Side-chain replacements in a minibinder against methionyl-tRNA formyltransferase

The starting design is a helical minibinder of 71 residues, set against a largely loop-built surface of methionyl-tRNA formyltransferase from Faecalibacterium sp. CAG:82-related_59_9.

Target sequence, possibly a single domain: MLDKAMAEFKLSESAAHIHNWVRGMNPWPGAWFMTAGGKKIKVMECRVAPSHGEAPGTVLATKPLTVACGEGAVQLLHVVPEGKKPMDGTSFAAGLRLKTGDSL

Starting design: SRIERDVESYVREIEKVMPVGPAGREVLRMLLRAVLERGILTAEEIRKRIRSAKTIEARKEMLDEIMEMVQ

Predicted starting complex, target first:
Amino acid sequence: MLDKAMAEFKLSESAAHIHNWVRGMNPWPGAWFMTAGGKKIKVMECRVAPSHGEAPGTVLATKPLTVACGEGAVQLLHVVPEGKKPMDGTSFAAGLRLKTGDSL
Amino acid sequence: SRIERDVESYVREIEKVMPVGPAGREVLRMLLRAVLERGILTAEEIRKRIRSAKTIEARKEMLDEIMEMVQ
């Protein structure tokens, strides 16, 4: 079955898988995940980073926006929130007033 | 098959402006196959849309629009 869910990923997946998925889905259809608040966030660029066992979705840093995954973390460098123009992850985090320890 | 030849032709045309990664290319093939198999757009309509979408962003928007048609 073809639908937009084909490009979805979960932050509970490993950072390595997420990184490969994002690269494989660029520039179209674009990999995306759903925030806890129910917003679809398309990821255009990310980078793998270390984590220390935080729950998936935990904000580890905001400059650049760094979020724990099932294994490791990803830095969300460029994103497209649903209904918005592309922005860097730091600006996205600032707009949501995210702080270290928050759940994304 | 004719559908598969058409799909590969459209993918080549789309990639002239907007190269895609391997996973994205597979999604693109599935989309175009569904469109042709279900008769949602004719081959000429697909070619016309591709020719009209001359930038990467225009092609992304065109493909998103077609994806909505198959949802």
């Amino acid at each position: 079955m073809l639908d937009k869910a084909m490009a979805e990923f979960k932050l509970s997946e490993s950072a390595a898988h997420i990184h490969n998925w994002v690269r494989g889905m660029n520039p179209w259809p674009g990999a995306w995940f759903m925030t806890a608040g129910g917003k679809k966030i398309k990821v255009m660029e990310c980078r793998v980073a270390p984590s220390h066992g935080e729950a998936p979705g935990t904000v580890l840093a905001t400059k650049p926006l760094t979020v724990a995954c099932g294994e490791g973390a990803v830095q969300l460098l460029h994103v497209v929130p649903e209904g918005k123009k592309p922005m860097d992850g730091t600006s996205f985090a600032a707009g949501l007033r995210l702080k270290t320890g928050d759940s994304l | 098959s004719r559908i598969e030849r058409d799909v590969e032709s459209y993918v080549r045309e789309i990639e002239k402006v907007m190269p895609v990664g391997p996973a994205g290319r597979e999604v693109l093939r599935m989309l175009l196959r569904a469109v042709l198999e279900r008769g949602i757009l004719t081959a000429e309509e697909i070619r016309k849309r591709i020719r009209s979408a001359k930038t990467i962003e225009a092609r992304k928007e065109m493909l998103d629009e077609i994806m909505e048609m198959v949802q």

Binder helices 2 and 4 and the loop before helix 2 surround target W28, which meets binder M18, V27, L28, L31, K60, L63 and M67 and forms a hydrogen bond with binder D64. Binder E68 makes a salt bridge with target K4.

Nothing here is measured in a laboratory: every structure and outcome is computed. Each variant is built on the incumbent, the best design so far, and its replacements are kept only if it does better. Residues belong to the binder unless marked as the target's.

1. Q: Loop residues V20 and G21 only graze the target, while K60 in helix 4 lies against target W28. Is V20L+G21Q+K60A predicted to be a poorer binder than the starting design? A: No, it is predicted to be a better one, and it becomes the incumbent. L20 rests on target P27 and W28, and Q21 on target G24. A60 makes little contact, but I56 now reaches target P27. A better-filled loop interface may explain the gain, though no replacement is tested alone.

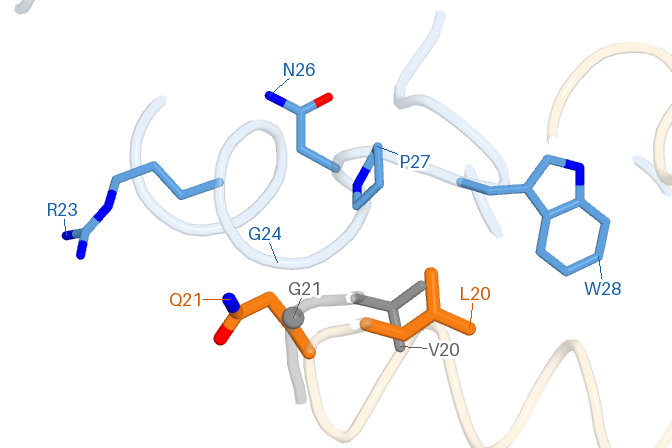
V20L+G21Q near target G24, P27 and W28, with old side chains gray, new ones orange and target residues blue. Here and below, any dashes link polar atoms that lie close in one sampled model; only those that persist from model to model count as bonds in the text.

2. Q: L20 touches target P27 and W28, A23 skims target G24 and M25, L31 meets target L2 and W28, and Q71 meets target K4. Is L20V+A23L+L31R+Q71E positive, negative or null for predicted affinity? A: Strongly negative, most likely. L23 gains target W21 and M25, and R31 pairs with target D3, but R31 leaves target W28, V20 and E71 keep only faint contact, and E68 loses its salt bridge. Lost nonpolar cover around the tryptophan probably outweighs the gains.

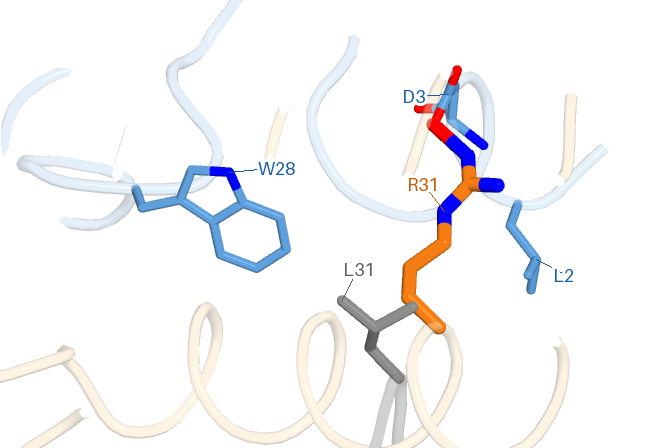
L31R beside target L2, D3 and W28.

3. Q: Q21 contacts target G24, A34 brushes target L2, L63 rests on target W28, and E68 pairs with target K4. How should Q21Y+A34L+L63I+E68L bind compared with the incumbent? A: It is predicted to bind far more weakly. Y21 adds target R23, and L34 and I63 change little in their contacts. Uncharged L68 cannot keep the salt bridge, and V70 and Q71 lose contacts too, suggesting that the end of helix 4 loses its anchorage.

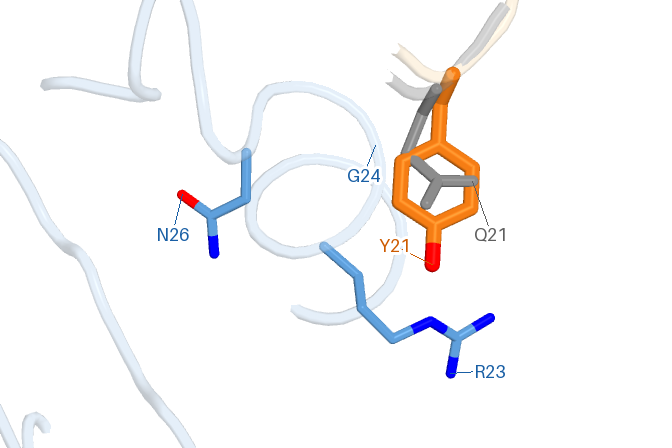
Q21Y beside target R23, G24 and N26.

4. Q: L31 in helix 2 touches target L2 and W28, I56 touches target P27, and Q71 touches target K4. Would L31R+I56Y+Q71N be expected to raise or lower binding? A: Lower it greatly, most likely. Y56 keeps target P27 and N71 disengages. R31 again trades target W28 for a salt bridge with target D3, while M67 and V70 lose target L2. A charge at position 31 seems to disturb this nonpolar cluster.

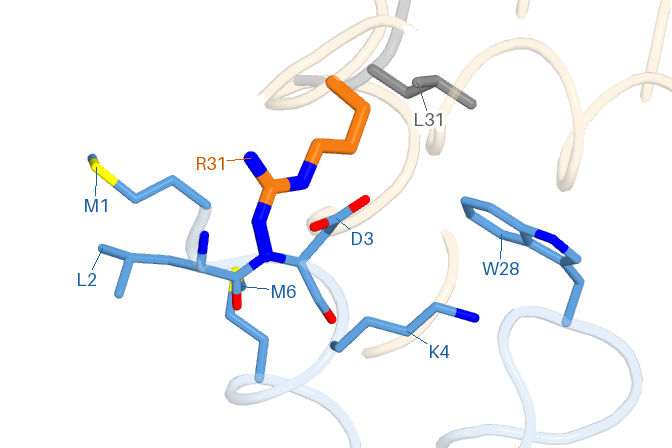
L31R among target L2, D3, K4, M6 and W28.

5. Q: In helix 2, A23 skims target G24 and M25, V27 meets target M6, W28 and P29, and E37 has no lasting contact. E68 pairs with target K4. Is A23M+V27I+E37R+E68D predicted to be a poorer binder than the incumbent? A: No, the prediction is a better binder, and all four replacements carry forward. M23 and I27 both engage target M25, D68 keeps the salt bridge, and R37 stays out of contact. Fuller nonpolar packing against the methionine is a plausible reason.

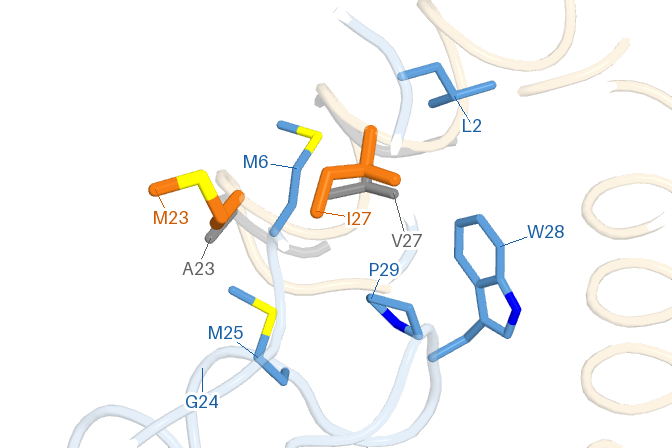
V27I+A23M near target M6, M25, W28 and P29.

6. Q: I27 spans target M6, M25, W28 and P29, and L28 lies against target W28. D64 hydrogen-bonds to that tryptophan and pairs with target K42. Is I27M+L28K+D64K positive, negative or null for predicted affinity? A: Strongly negative, most likely. The binder cannot be placed reliably, so its new contacts are unknown. Lysines crowding the tryptophan and a reversed charge facing target K42 are reasonable suspects.

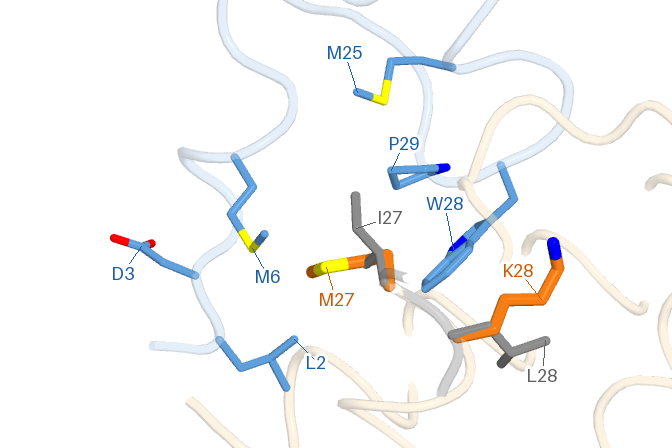
I27M+L28K laid onto the earlier design's pose, near target M6, M25, W28 and P29.

7. Q: Q21 sits against target G24, while L28 and L63 both touch target W28. How should Q21H+L28E+L63W bind compared with the incumbent? A: Far more weakly, according to the prediction. The binder shifts: H21 adds target R23, E28 meets target P27 instead, and W63 stays on target W28, which M18 and L20 both lose. Added charge and bulk may prevent the pocket from closing around the tryptophan.

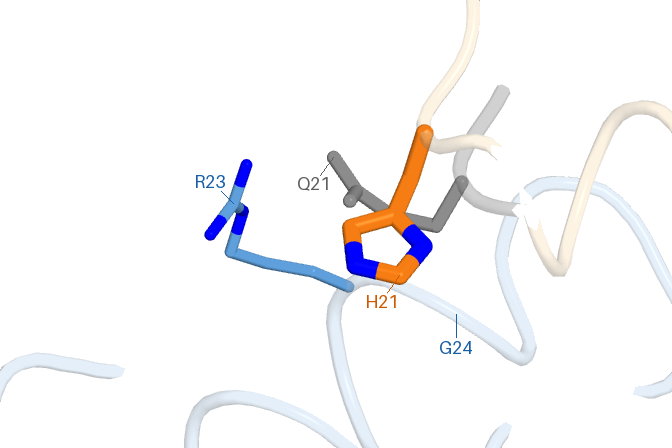
Q21H near target R23 and G24, with the old binder laid onto the new pose.

8. Q: M18 covers target P27 and W28, M67 meets target L2, K4 and W28, and V70 touches target L2. Would M18G+M67A+V70I be expected to raise or lower binding? A: Lower it, most likely. G18 and I70 make no stable contact and A67 retains only target K4, although Q71 picks up target M1. Removing two long nonpolar side chains probably leaves gaps around target W28 and L2.

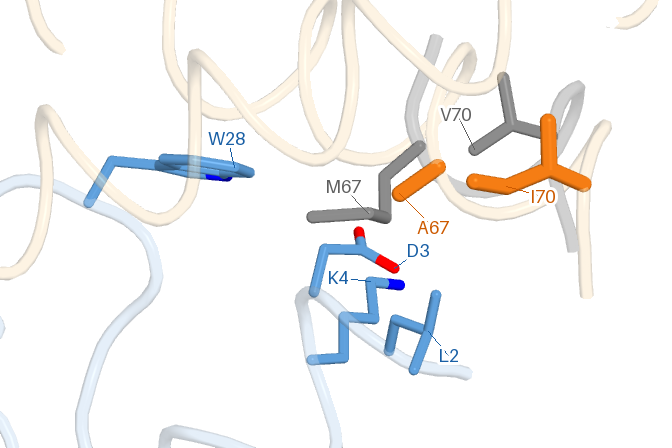
M67A+V70I beside target L2, D3, K4 and W28.

9. Q: L20 rests on target P27 and W28, which A60 only brushes, and M23 contacts target M25. Is L20F+M23E+A60I predicted to be a poorer binder than the incumbent? A: Yes, it is modelled as poorer. F20 keeps only target W28, E23 touches target G24 and M25, and I60 reaches target P27. Meanwhile M18 loses target W28 and I56 loses target P27, so the larger side chains may simply displace their neighbors.

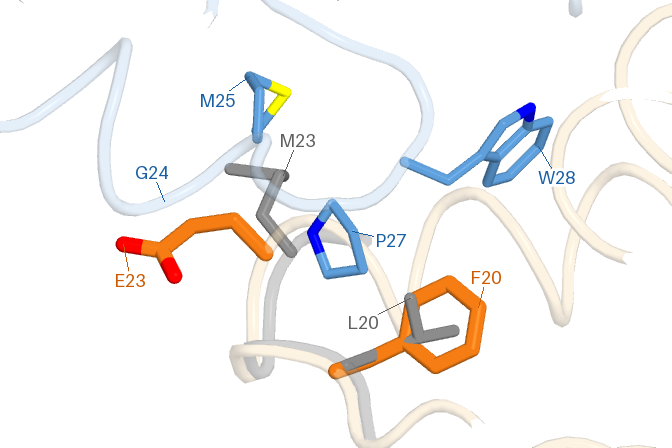
M23E+L20F near target G24, M25, P27 and W28.

10. Q: Q21, L28 and I56 touch target G24, W28 and P27, respectively. Is Q21Y+L28F+I56K positive, negative or null for predicted affinity? A: Negative, most likely. Each position keeps its partner, Y21 adds target R23, and A60 and Q71 gain contact too. The contacts do not explain the decline.

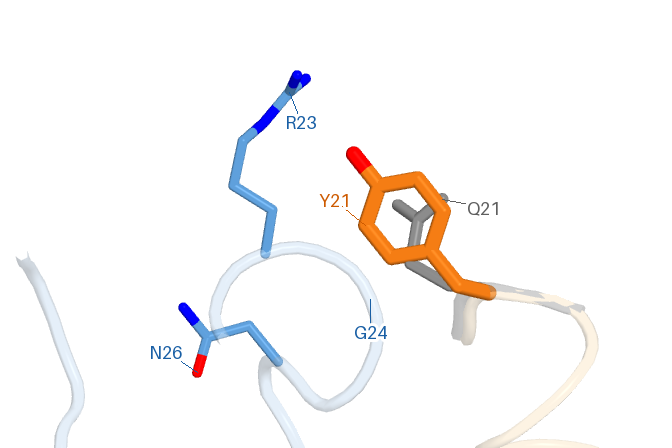
Q21Y with target R23, G24 and N26.

11. Q: Q21 meets target G24. In helix 4, A60 grazes target P27 and W28, D64 bonds with target W28 and K42, and M67 touches target L2, K4 and W28. How should Q21L+A60F+D64F+M67Q bind compared with the incumbent? A: It is predicted to bind far more weakly, and no dependable arrangement emerges. Phenylalanine can make neither of the aspartate's polar bonds, and two new rings may overfill the space beside the tryptophan.

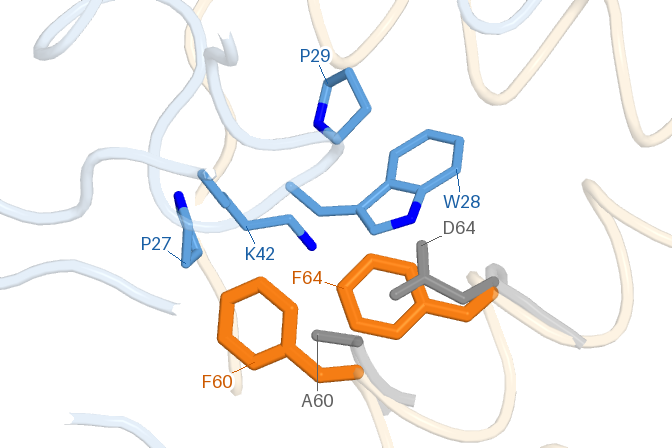
D64F+A60F laid onto the earlier design's pose, near target P27, W28, P29 and K42.

12. Q: I27 fills the patch beside target M25 and W28, L63 touches target W28, and D64 and D68 pair with target K42 and K4. Would I27Q+L63F+D64L+D68E be expected to raise or lower binding? A: Lower it sharply, most likely. The binder's placement is too uncertain to read contacts from. The chemistry looks mismatched twice, with a polar amide in a nonpolar patch and a leucine where an acid met polar partners.

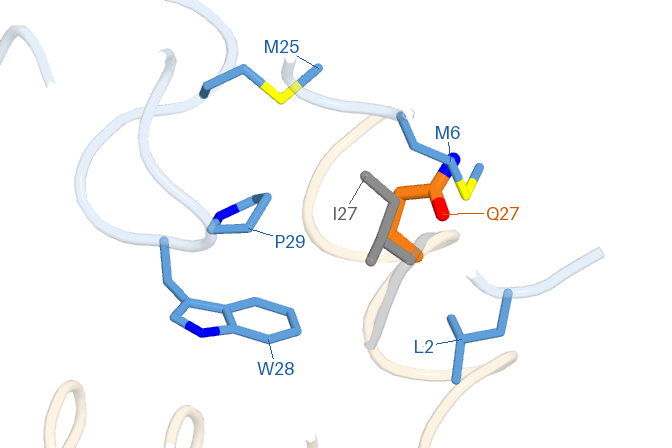
I27Q laid onto the earlier design's pose, near target M6, M25, W28 and P29.

13. Q: L20 lies on target P27 and W28, A60 skims both, and D68 pairs with target K4. Is L20R+A60E+D68E predicted to be a poorer binder than the incumbent? A: Yes, it is modelled as much poorer. R20 hydrogen-bonds to the backbone of target W28 in place of the leucine's packing, E60 hardly engages, and the salt bridges to target K4 and K42 vanish. Glutamate at 68 formed its bridge in earlier designs, so the new charges at 20 and 60 are likelier causes.

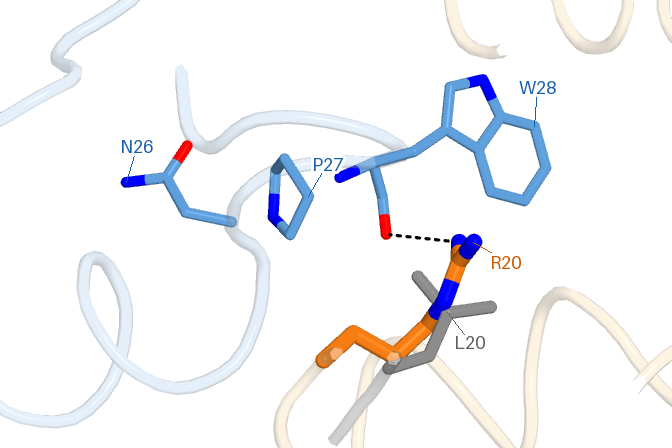
L20R beside target N26, P27 and W28.

14. Q: P19 and A60 lightly touch target P27, Q71 brushes target L2, D3 and K4, and D64 bonds with target W28 and K42. Is P19A+A60L+D64S+Q71R positive, negative or null for predicted affinity? A: Negative, most likely. A19 remains marginal, and L60 gains target P27 and W28 as I56 and M18 each lose one of them. S64 forfeits both polar bonds, and R71 sits near the like charge of target K40. Either of these last changes could contribute.

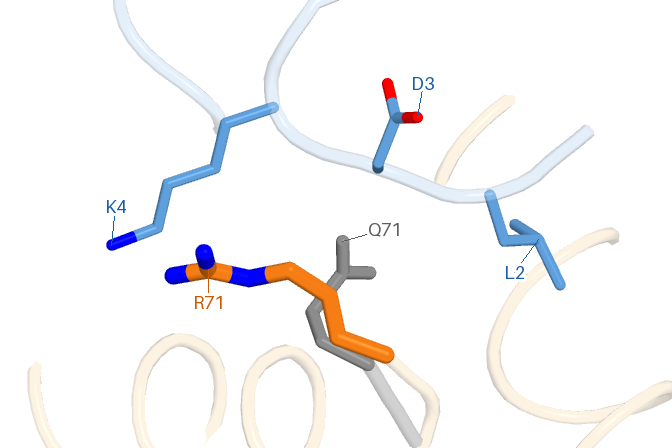
Q71R near target L2, D3 and K4.

15. Q: L20, I27 and D64 all engage target W28, and A60 grazes it. How should L20V+I27A+A60N+D64Q bind compared with the incumbent? A: Much weaker binding is predicted. N60 meets target W28 and hydrogen-bonds to the backbone of target P27, but V20 loses target W28, A27 loses target M6 and M25, and Q64 disengages. The new bond apparently cannot offset smaller nonpolar side chains and the missing acid.

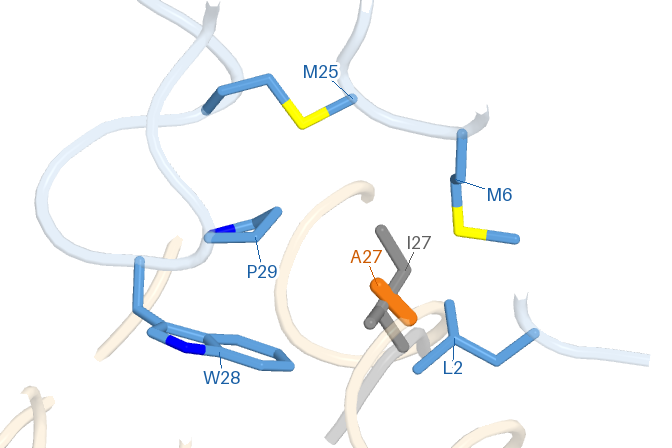
I27A among target L2, M6, M25, W28 and P29.

16. Q: Q21 touches target G24, while L28, L63 and D64 border target W28. Would Q21Y+L28V+L63I+D64S be expected to raise or lower binding? A: Lower it greatly, most likely. No trustworthy placement is found. S64 accompanies a smaller decline in variant 14, so swapping two leucines for side chains that branch nearer the backbone may further spoil the pocket's fit.

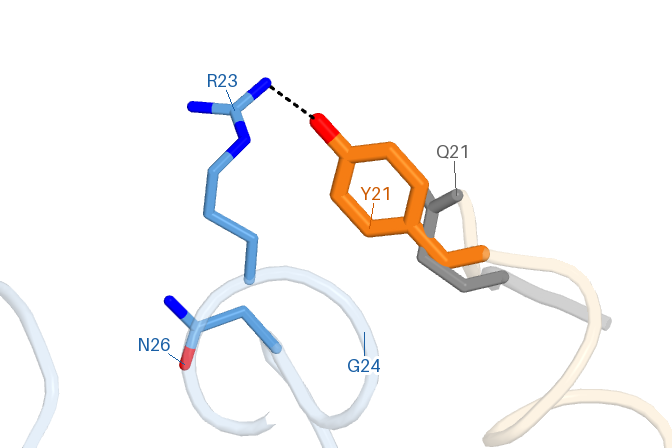
Q21Y near target R23, G24 and N26.

17. Q: P19 skims target P27, and L20, L31 and L63 all contact target W28, with L31 also meeting target L2. Is P19V+L20A+L31Y+L63V predicted to be a poorer binder than the incumbent? A: Yes, it is predicted to be far poorer, and its position on the target is unresolved. Shortening two leucines and exchanging a third for bulky tyrosine plausibly distorts the pocket.

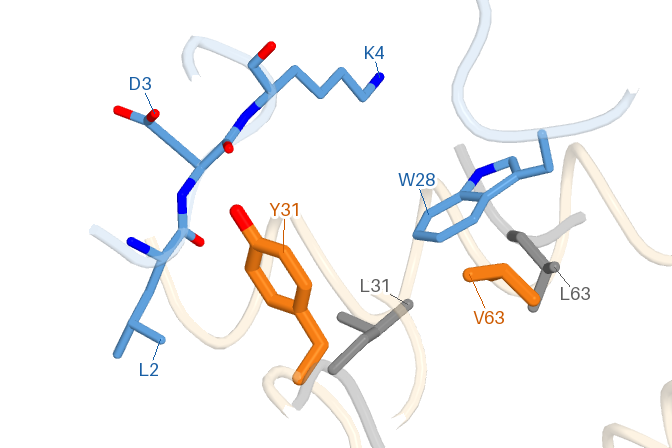
L31Y+L63V near target L2, D3, K4 and W28.

The best design overall is variant 5, which carries V20L+G21Q+K60A and A23M+V27I+E37R+E68D. It is predicted to bind far better than the starting design, with a confidently modelled interface.

Final design: SRIERDVESYVREIEKVMPLQPMGREILRMLLRAVLRRGILTAEEIRKRIRSAKTIEARAEMLDEIMDMVQ

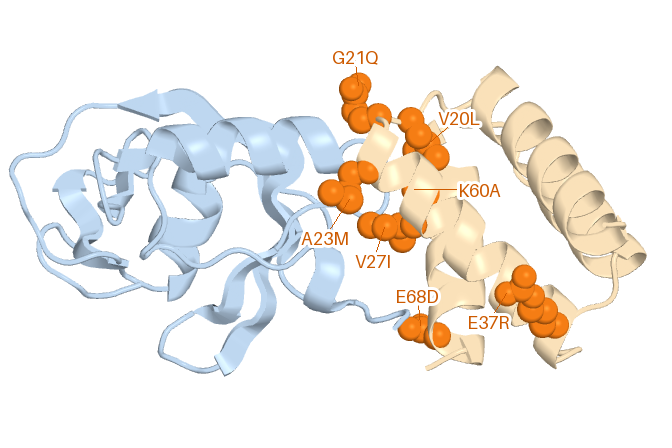
The final complex, with the target pale blue, the binder pale orange and side chains that differ from the start as orange spheres.

The predictions favor a close-fitting nonpolar pocket around target W28, lined by binder M18, L20, I27, L28, L31, L63 and M67. Aliphatic side chains and methionines extend it: M23 and I27 cover target M25, I56 covers target P27, and M30 and V70 meet target L2. At the rim, Q21 rests on target G24. The predictions also favor two acids in helix 4, aspartate at 64 for target W28 and K42, and aspartate or glutamate at 68 for target K4.

Because replacements always come in groups, each preference is an inference. The predictions disfavor charges at binder positions 20, 28 and 31, a shortened or aromatic pocket lining, and loss of either acid. No variant that enlarges A60 or puts a ring at 21 comes out ahead. New contacts at the edge do not appear to repay a looser fit around the tryptophan.